Side-chain chemistry at a nanobody interface with a clostridial YlxP-like protein

A surface that mixes exposed β-strand backbone, hydrophobic side chains and charges of both signs poses a chemical problem: a binder must cover the nonpolar atoms while compensating the polar groups it strips of water. The site considered here, on a YlxP-like protein from Clostridia, is such a surface. All structures and binding effects described below come from computation rather than measurement.

The target sequence is: MNVGILKVEIYLGDTFSLKDKRSVVKSVIERLKGKLNLSVAEVERQDDLRFAVIGISCVSSSKTHADSQLESALNFLEEDGRFFVQNIEREVFSF

The starting nanobody is: QVQLVETGGGLVQPGGSLRLSCTASGFNFHYNAMNWVRQAPGKGLEWLSSIGPRSGKTLYADSVKGRFTISRDNAKNTLYLQMNSLQPDDTAVYFCAKFPGVRDLDEVEYWGQGTQVTVSS

Predicted complex (target, then binder):
């Protein structure tokens, strides 16, 4: 069993309200879940208007496939013009 | 054990160009956005530019936009700043930096010792 985990910190800018941040973060989470079939949540910095931290996981019988799913998630996030990806923590491991 | 080492500074005439390099070690360079900042004599720190972990997106301060270009080579753990059309007020010590957040000079996690850039005739 192979598990992929990904934690991504995004910078939203200095002009966001909490309502605007929550709308962007919700949109990102729903699109990652719907388009890529990943487990996704906001995991840190919920009270910071400028940043969000998105946690992502997947499970696969293939280490290469798990890694490819995380790569797809990163490409999806990096294509979004609403924010800047600033930090990535990523691991694929076997149990 | 984190190290950031800037090189490529020097004396250049107005209108000239320099390319700065920053070699990183002791952390996962390709997982982190990287930044250039500078400090002019007797001034505070000025954020100049940021680049995303995978070279996808760049941000620039208005003061350097169009003249400076940030880039990175993740295979070499190296950050670059190409500086064109240099002016005397670009004279400063230039630092590469790892922040927890873009443009967050109050929370600088790591930076190097800097490289001096002097623009003078």
């Amino acid at each position: 069993m192979n598990v992929g985990i990904l934690k991504v910190e995004i910078y939203l800018g200095d002009t966001f309200s909490l309502k605007d941040k929550r709308s962007v973060v919700k949109s990102v989470i729903e699109r990652l879940k719907g388009k890529l079939n990943l487990s996704v949540a906001e995991v840190e910095r919920q009270d910071d208007l400028r940043f969000a931290v998105i946690g992502i996981s997947c499970v696969s019988s293939s280490k290469t496939h798990a890694d490819s799913q995380l790569e797809s998630a990163l490409n999806f996030l990096e294509e979004d013009g609403r924010f800047f990806v600033q930090n990535i923590e990523r691991e694929v491991f076997s149990f | 054990q984190v190290q950031l080492v800037e090189t490529g500074g020097g004396l250049v005439q107005p209108g000239g160009s320099l390319r700065l390099s920053c070699t990183a070690s002791g952390f996962n360079f390709h997982y982190n956005a990287m930044n250039w900042v500078r400090q002019a004599p007797g001034k505070g720190l000025e954020w100049l530019s940021s680049i995303g972990p995978r070279s996808g997106k760049t941000l620039y301060a208005d003061s350097v936009k169009g003249r400076f270009t940030i880039s990175r080579d993740n295979a070499k753990n190296t950050l670059y700043l190409q500086m064109n059309s240099l002016q005397p007020d670009d004279t400063a010590v230039y630092f590469c930096a790892k922040f927890p957040g873009v443009r967050d000079l109050d929370e600088v996690e790591y930076w190097g010792q800097g490289t001096q850039v002097t623009v003078s005739s």

Residues are numbered sequentially along each chain, not by an antibody convention. Each design changes the best binder so far, called the baseline.

The first design, G101D+R103P, alters CDR3, where G101 only grazes target F51 and Q86, and R103 grazes target Y11. As a result of the pair, predicted affinity increases, and this becomes the baseline. D101 forms a salt bridge with target R45, hydrogen-bonds to Q86 and rests against F51, although it lies near the negative E9. P103 takes over contact with target Y11 from binder V102. The aspartate's new partners plausibly outweigh the repulsion, but the two changes cannot be credited separately.

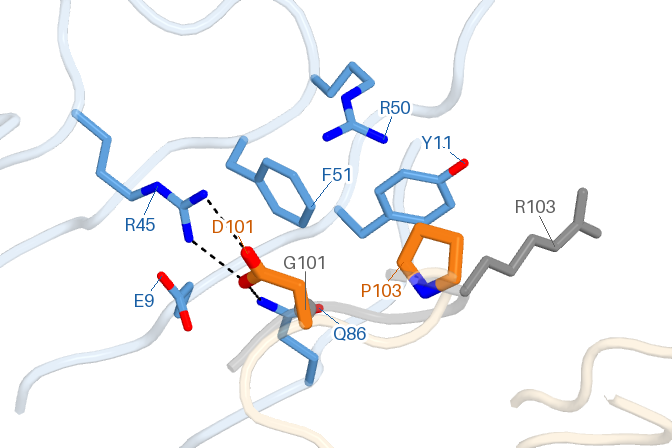
G101D+R103P, with old side chains in gray, new ones in orange, and target E9, Y11, R45, R50, F51 and Q86 in blue. In every panel, a dashed line is a polar contact in that particular model; the text counts only contacts that most of the models share.

P103G removes the proline ring that lies against target Y11. This binder is predicted to hold the target about as tightly as the baseline, which is retained. Glycine makes no lasting contact, suggesting that the ring's contact contributes little.

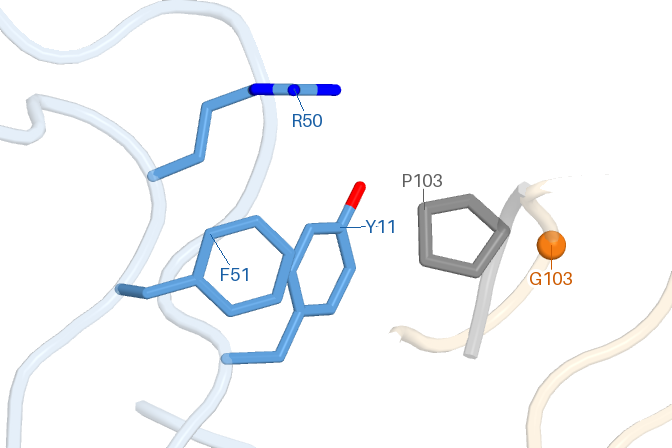
P103G beside target Y11, R50 and F51.

P53Y+P100Q+V102H spans two loops. In CDR2, P53 sits against target V85, Q86 and I88. In CDR3, P100 brushes target E9 and Q86, while V102 contacts F84 and bonds through its backbone to Q86. In silico, affinity falls far below the baseline. Y53 reaches target L74 and E78 and gains a backbone bond to V85, but binder R54 loses its packing against L74, E78 and I88. Q100 and H102 make backbone bonds to target Q86, and H102 trades F84 for Y11. The bulky tyrosine may displace R54, though any of the changes could contribute.

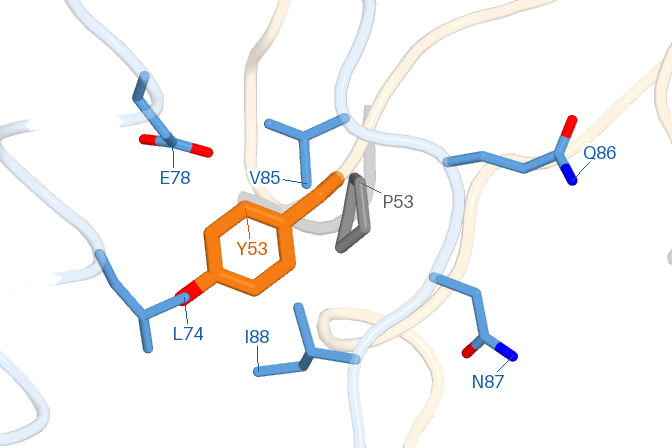
P53Y among target L74, E78, V85, Q86, N87 and I88.

G52A adds a methyl group to a CDR2 glycine that scarcely meets target F84 and V85. As a result, modelled affinity increases, and the change is carried forward. A52 now presses against F84, probably filling a small gap beside the aromatic ring.

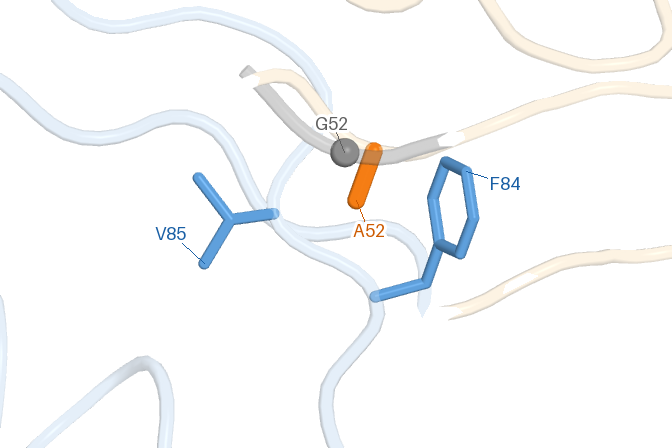
G52A beside target F84 and V85.

L59K puts a charge in place of the CDR2 leucine that contacts target Y11 and F84. This binder is predicted to bind far more loosely than the baseline. K59 keeps F84 but loses Y11. Binder S50 gains contact with F84, while V102 loses it and D101 loses its bond to target Q86. A charged amine is probably costly to shield from water beside these aromatic rings.

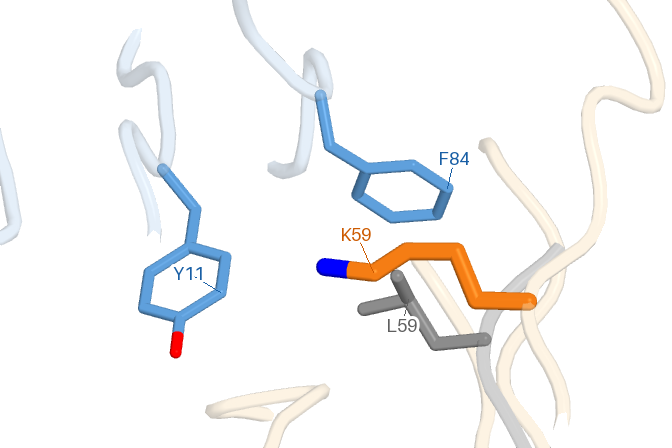
L59K beside target Y11 and F84.

D101Y replaces the aspartate that engages target R45, F51 and Q86. In silico, affinity declines sharply relative to the baseline. Y101 leans on target E9 and R45, but the salt bridge, hydrogen bond and F51 contact disappear, and binder V102 leaves target F84. The site apparently prefers a compact carboxylate here, even with E9 nearby.

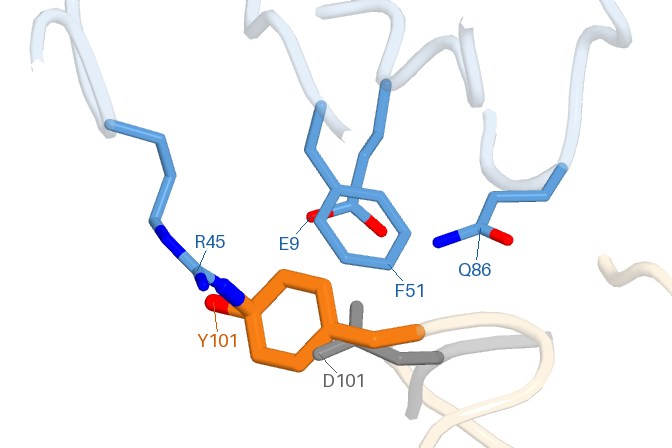
D101Y among target E9, R45, F51 and Q86.

Y31E+I51M changes a CDR1 tyrosine that lies against target I88 and R90, pairing backbones with I88, and a CDR2 isoleucine that skims target F84. As a result, predicted affinity decreases greatly. E31 retains the I88 interactions but loses R90, M51 remains marginal, and binder K57 loses its bond to the backbone of target F83. Losing the aromatic surface is the likelier cause, and the glutamate forms no compensating salt bridge with R90.

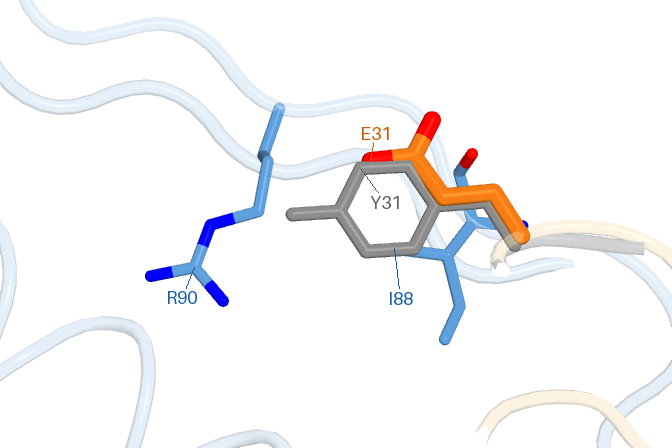
Y31E beside target I88 and R90.

H30S+L105V alters residues in CDR1 and CDR3 that have no persistent target contact. The binder is expected to bind much like the baseline, and neither change is kept. Neither new side chain engages the target, consistent with both positions being peripheral.

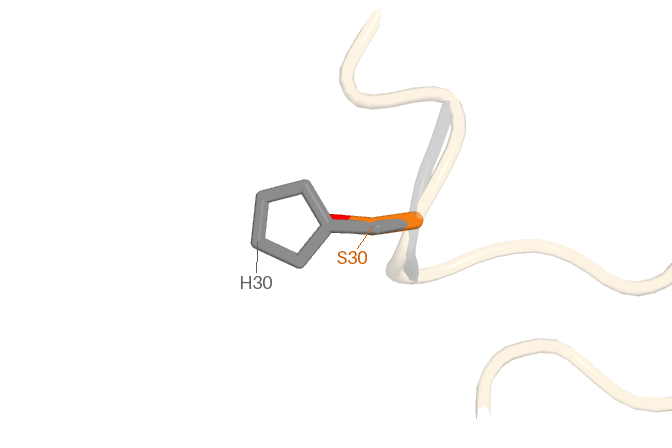
H30S, with no target residue near enough to draw.

In N28T+T58A+P100N, the original N28 has no stable target contact, T58 brushes target F84, and P100 bonds through its backbone to target Q86. In silico, affinity improves, and all three changes enter the baseline. T28 and A58 make no lasting contact, and N100 keeps the backbone bond. The new interactions arise in CDR1, where N32 and the backbone of Y31 hydrogen-bond to target N87. A subtle settling of the loops may be responsible, but it cannot be traced to one change.

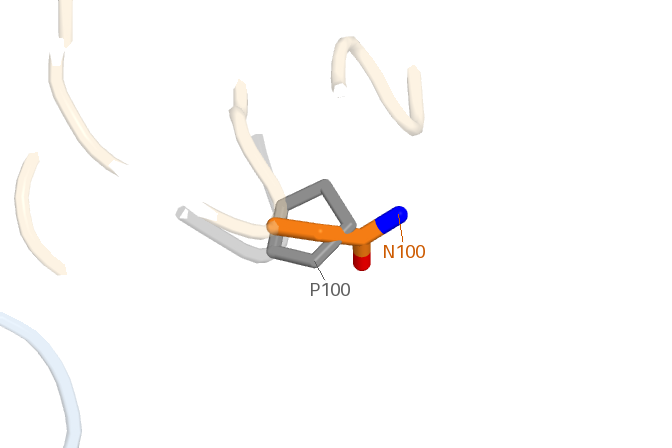
P100N, with no target residue near enough to draw.

Y31W+R54E changes the tyrosine lying on target I88 and R90, together with a well-connected CDR2 arginine. R54 forms salt bridges with target E71 and E78, hydrogen-bonds to N75 and lies along L74, E78 and I88, albeit near the positive R90. As a result of the pair, computed affinity drops steeply. W31 preserves the tyrosine's contacts and adds target E89, whereas E54 hardly reaches the target. Placing a negative charge near the two helical glutamates probably dominates, leaving the merit of tryptophan unresolved.

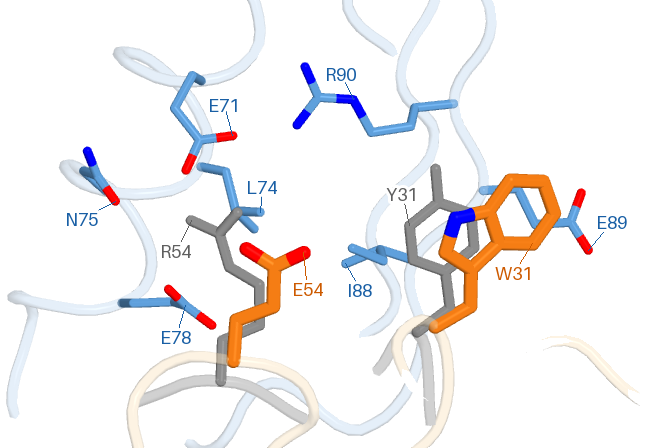
Y31W+R54E among target E71, L74, N75, E78, I88, E89 and R90.

R54P+N100S replaces the same salt-bridging arginine and the asparagine whose backbone bonds to target Q86. This binder is predicted to bind much more loosely than the baseline. P54 merely grazes target I88, and S100 loses the Q86 bond. Other contacts shift, with binder P53 and S55 losing packing while S50 and A52 gain some. Although the changes are confounded, the result suggests that losing the arginine's network is costly even without charge reversal.

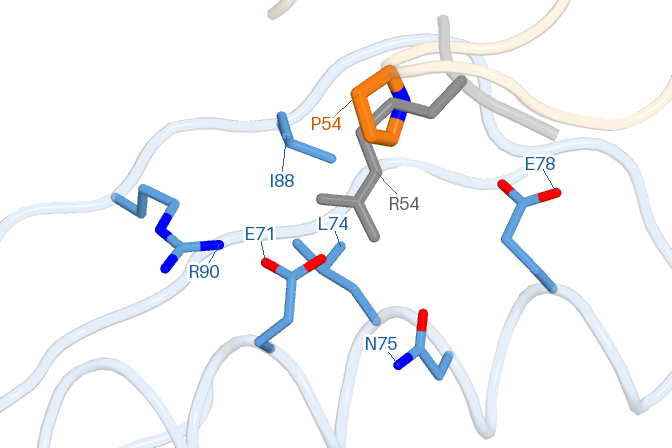
R54P among target E71, L74, N75, E78, I88 and R90.

S55T+L59N alters a CDR2 serine resting on target E78 and the leucine touching target Y11 and F84. In silico, affinity is far lower than that of the baseline. T55 keeps the E78 contact, but N59 loses Y11 and scarcely reaches F84, and binder K57 loses its bond to target G81. Together with L59K, this points to a need for a hydrophobic side chain at position 59.

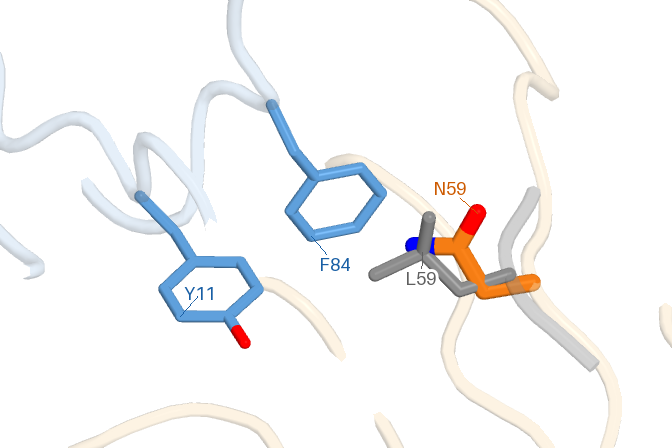
L59N beside target Y11 and F84.

A52S+N100P+E107A changes the alanine against target F84, the asparagine bonded to target Q86, and a CDR3 glutamate without steady contact. As a result, predicted affinity decreases. P100 keeps the backbone bond and A107 stays disengaged. S52 retains F84 and, along with the backbone of binder G56, hydrogen-bonds to target E78. However, E78 loses its salt bridge with binder R54 and its contact with S55. Neutral hydrogen bonds may be a poor exchange for that ion pair, though restoring P100 could also matter.

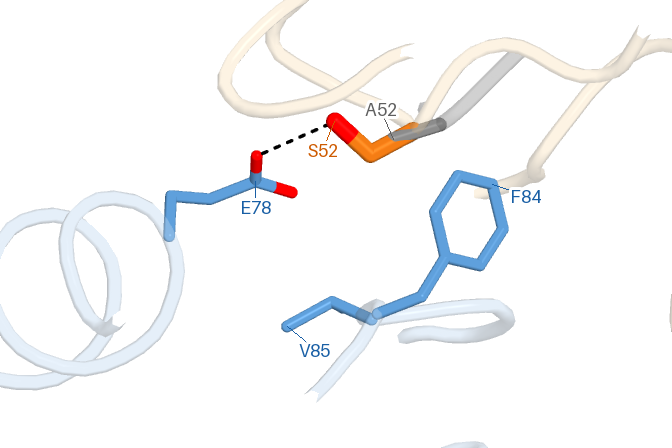
A52S beside target E78, F84 and V85.

I51V shortens the isoleucine that only skims target F84. Predicted binding is about as tight as in the baseline, which stays in place. V51 is equally marginal, so the missing carbon seems to matter little.

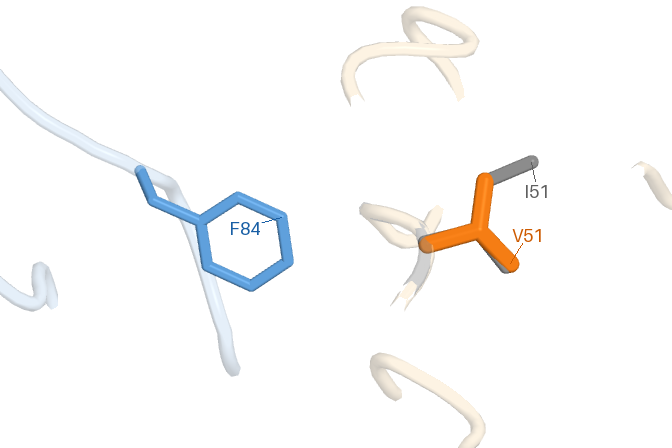
I51V beside target F84.

H30Y+N100D replaces a histidine that now brushes target I88 and the asparagine whose backbone bonds to target Q86. In silico, affinity declines relative to the baseline. Y30 makes no lasting contact and D100 keeps the bond, so the contacts offer no clear explanation.

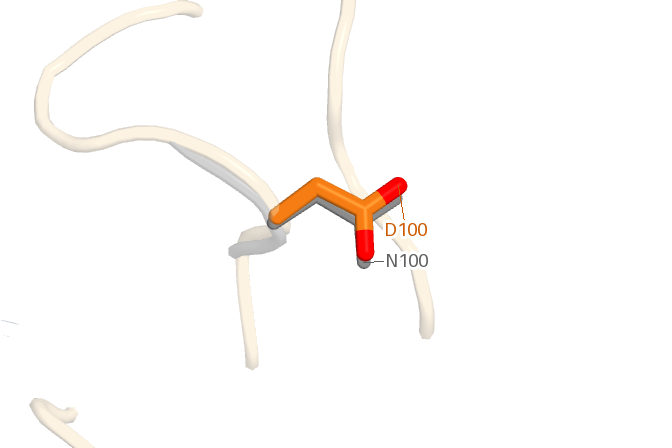
N100D, with no target residue near enough to draw.

K57L replaces a CDR2 lysine that lies against target F84 and hydrogen-bonds to the backbone of G81 and F83. With this change, predicted affinity holds, and the baseline is retained. L57 keeps the F84 contact but forfeits those bonds, and binder Y31 loses its bond to target N87. The lysine's hydrocarbon stem may matter more than its amine, whose hydrogen bonds compete with water.

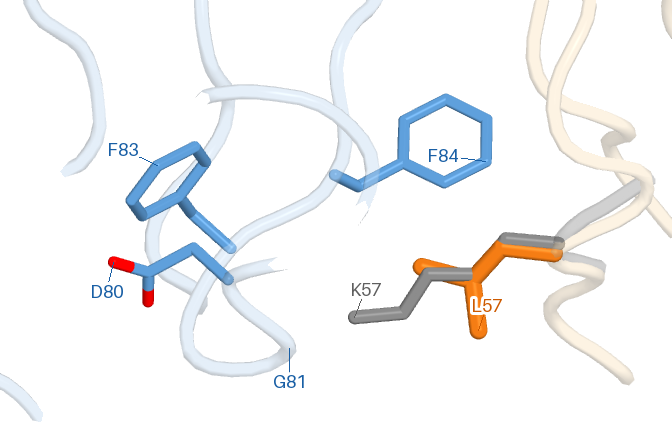
K57L beside target D80, G81, F83 and F84.

V102R introduces a long, charged side chain where valine contacts target F84 and bonds through its backbone to Q86. This binder is predicted to bind more loosely than the baseline. R102 finds no stable partner, and binder D101, S55 and K57 lose interactions with target Q86, E78 and G81, respectively. Arginine probably fits this space poorly and unsettles the wider interface.

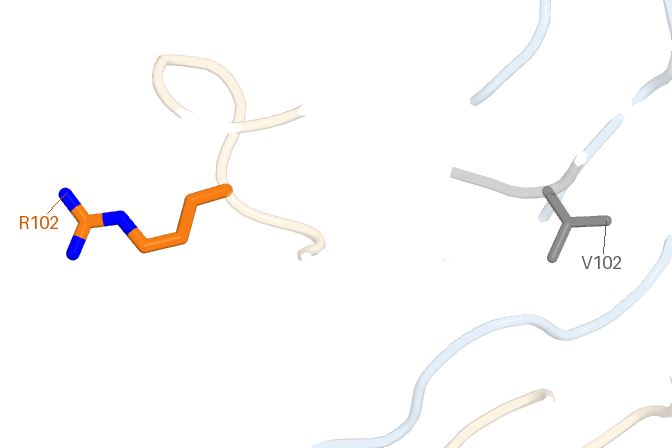
V102R, with the old binder superposed on the new pose and no target residue near enough to draw.

The best design overall carries N28T+G52A+T58A+P100N+G101D+R103P. It is predicted to bind far better than the starting nanobody, and its interface is modelled with confidence.

Its sequence is: QVQLVETGGGLVQPGGSLRLSCTASGFTFHYNAMNWVRQAPGKGLEWLSSIAPRSGKALYADSVKGRFTISRDNAKNTLYLQMNSLQPDDTAVYFCAKFNDVPDLDEVEYWGQGTQVTVSS

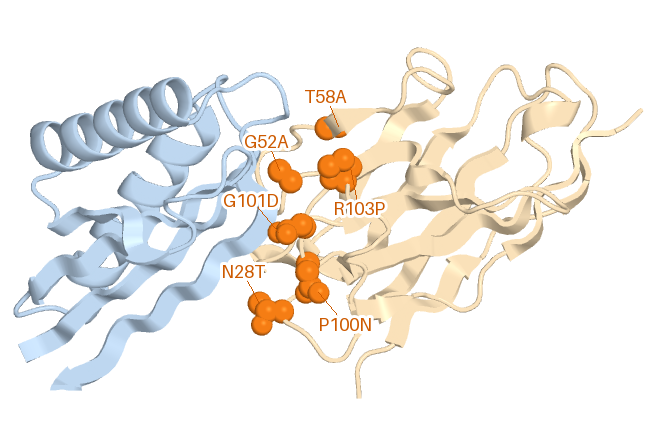
The final complex, with the target in pale blue, the binder in pale orange and side chains that differ from the start as orange spheres.

The predictions favor a binder that pairs the backbones of Y31 and A33 with target I88 and Q86, and surrounds target F84 with modest nonpolar side chains: alanine at 52, leucine at 59 and valine at 102. Around this center they favor matched charges, with arginine at 54 facing target E71 and E78 and aspartate at 101 facing R45. Binder D104 also pairs with target R50, although it is never varied. An aromatic ring at 31 and a compact proline at 53 appear preferable, on the weaker evidence of combined changes, while positions 51, 57 and 103 allow some latitude. The predictions argue against polar residues at 59, long or bulky ones at 101 and 102, and changes that remove R54 or disturb its hold on the acidic helix.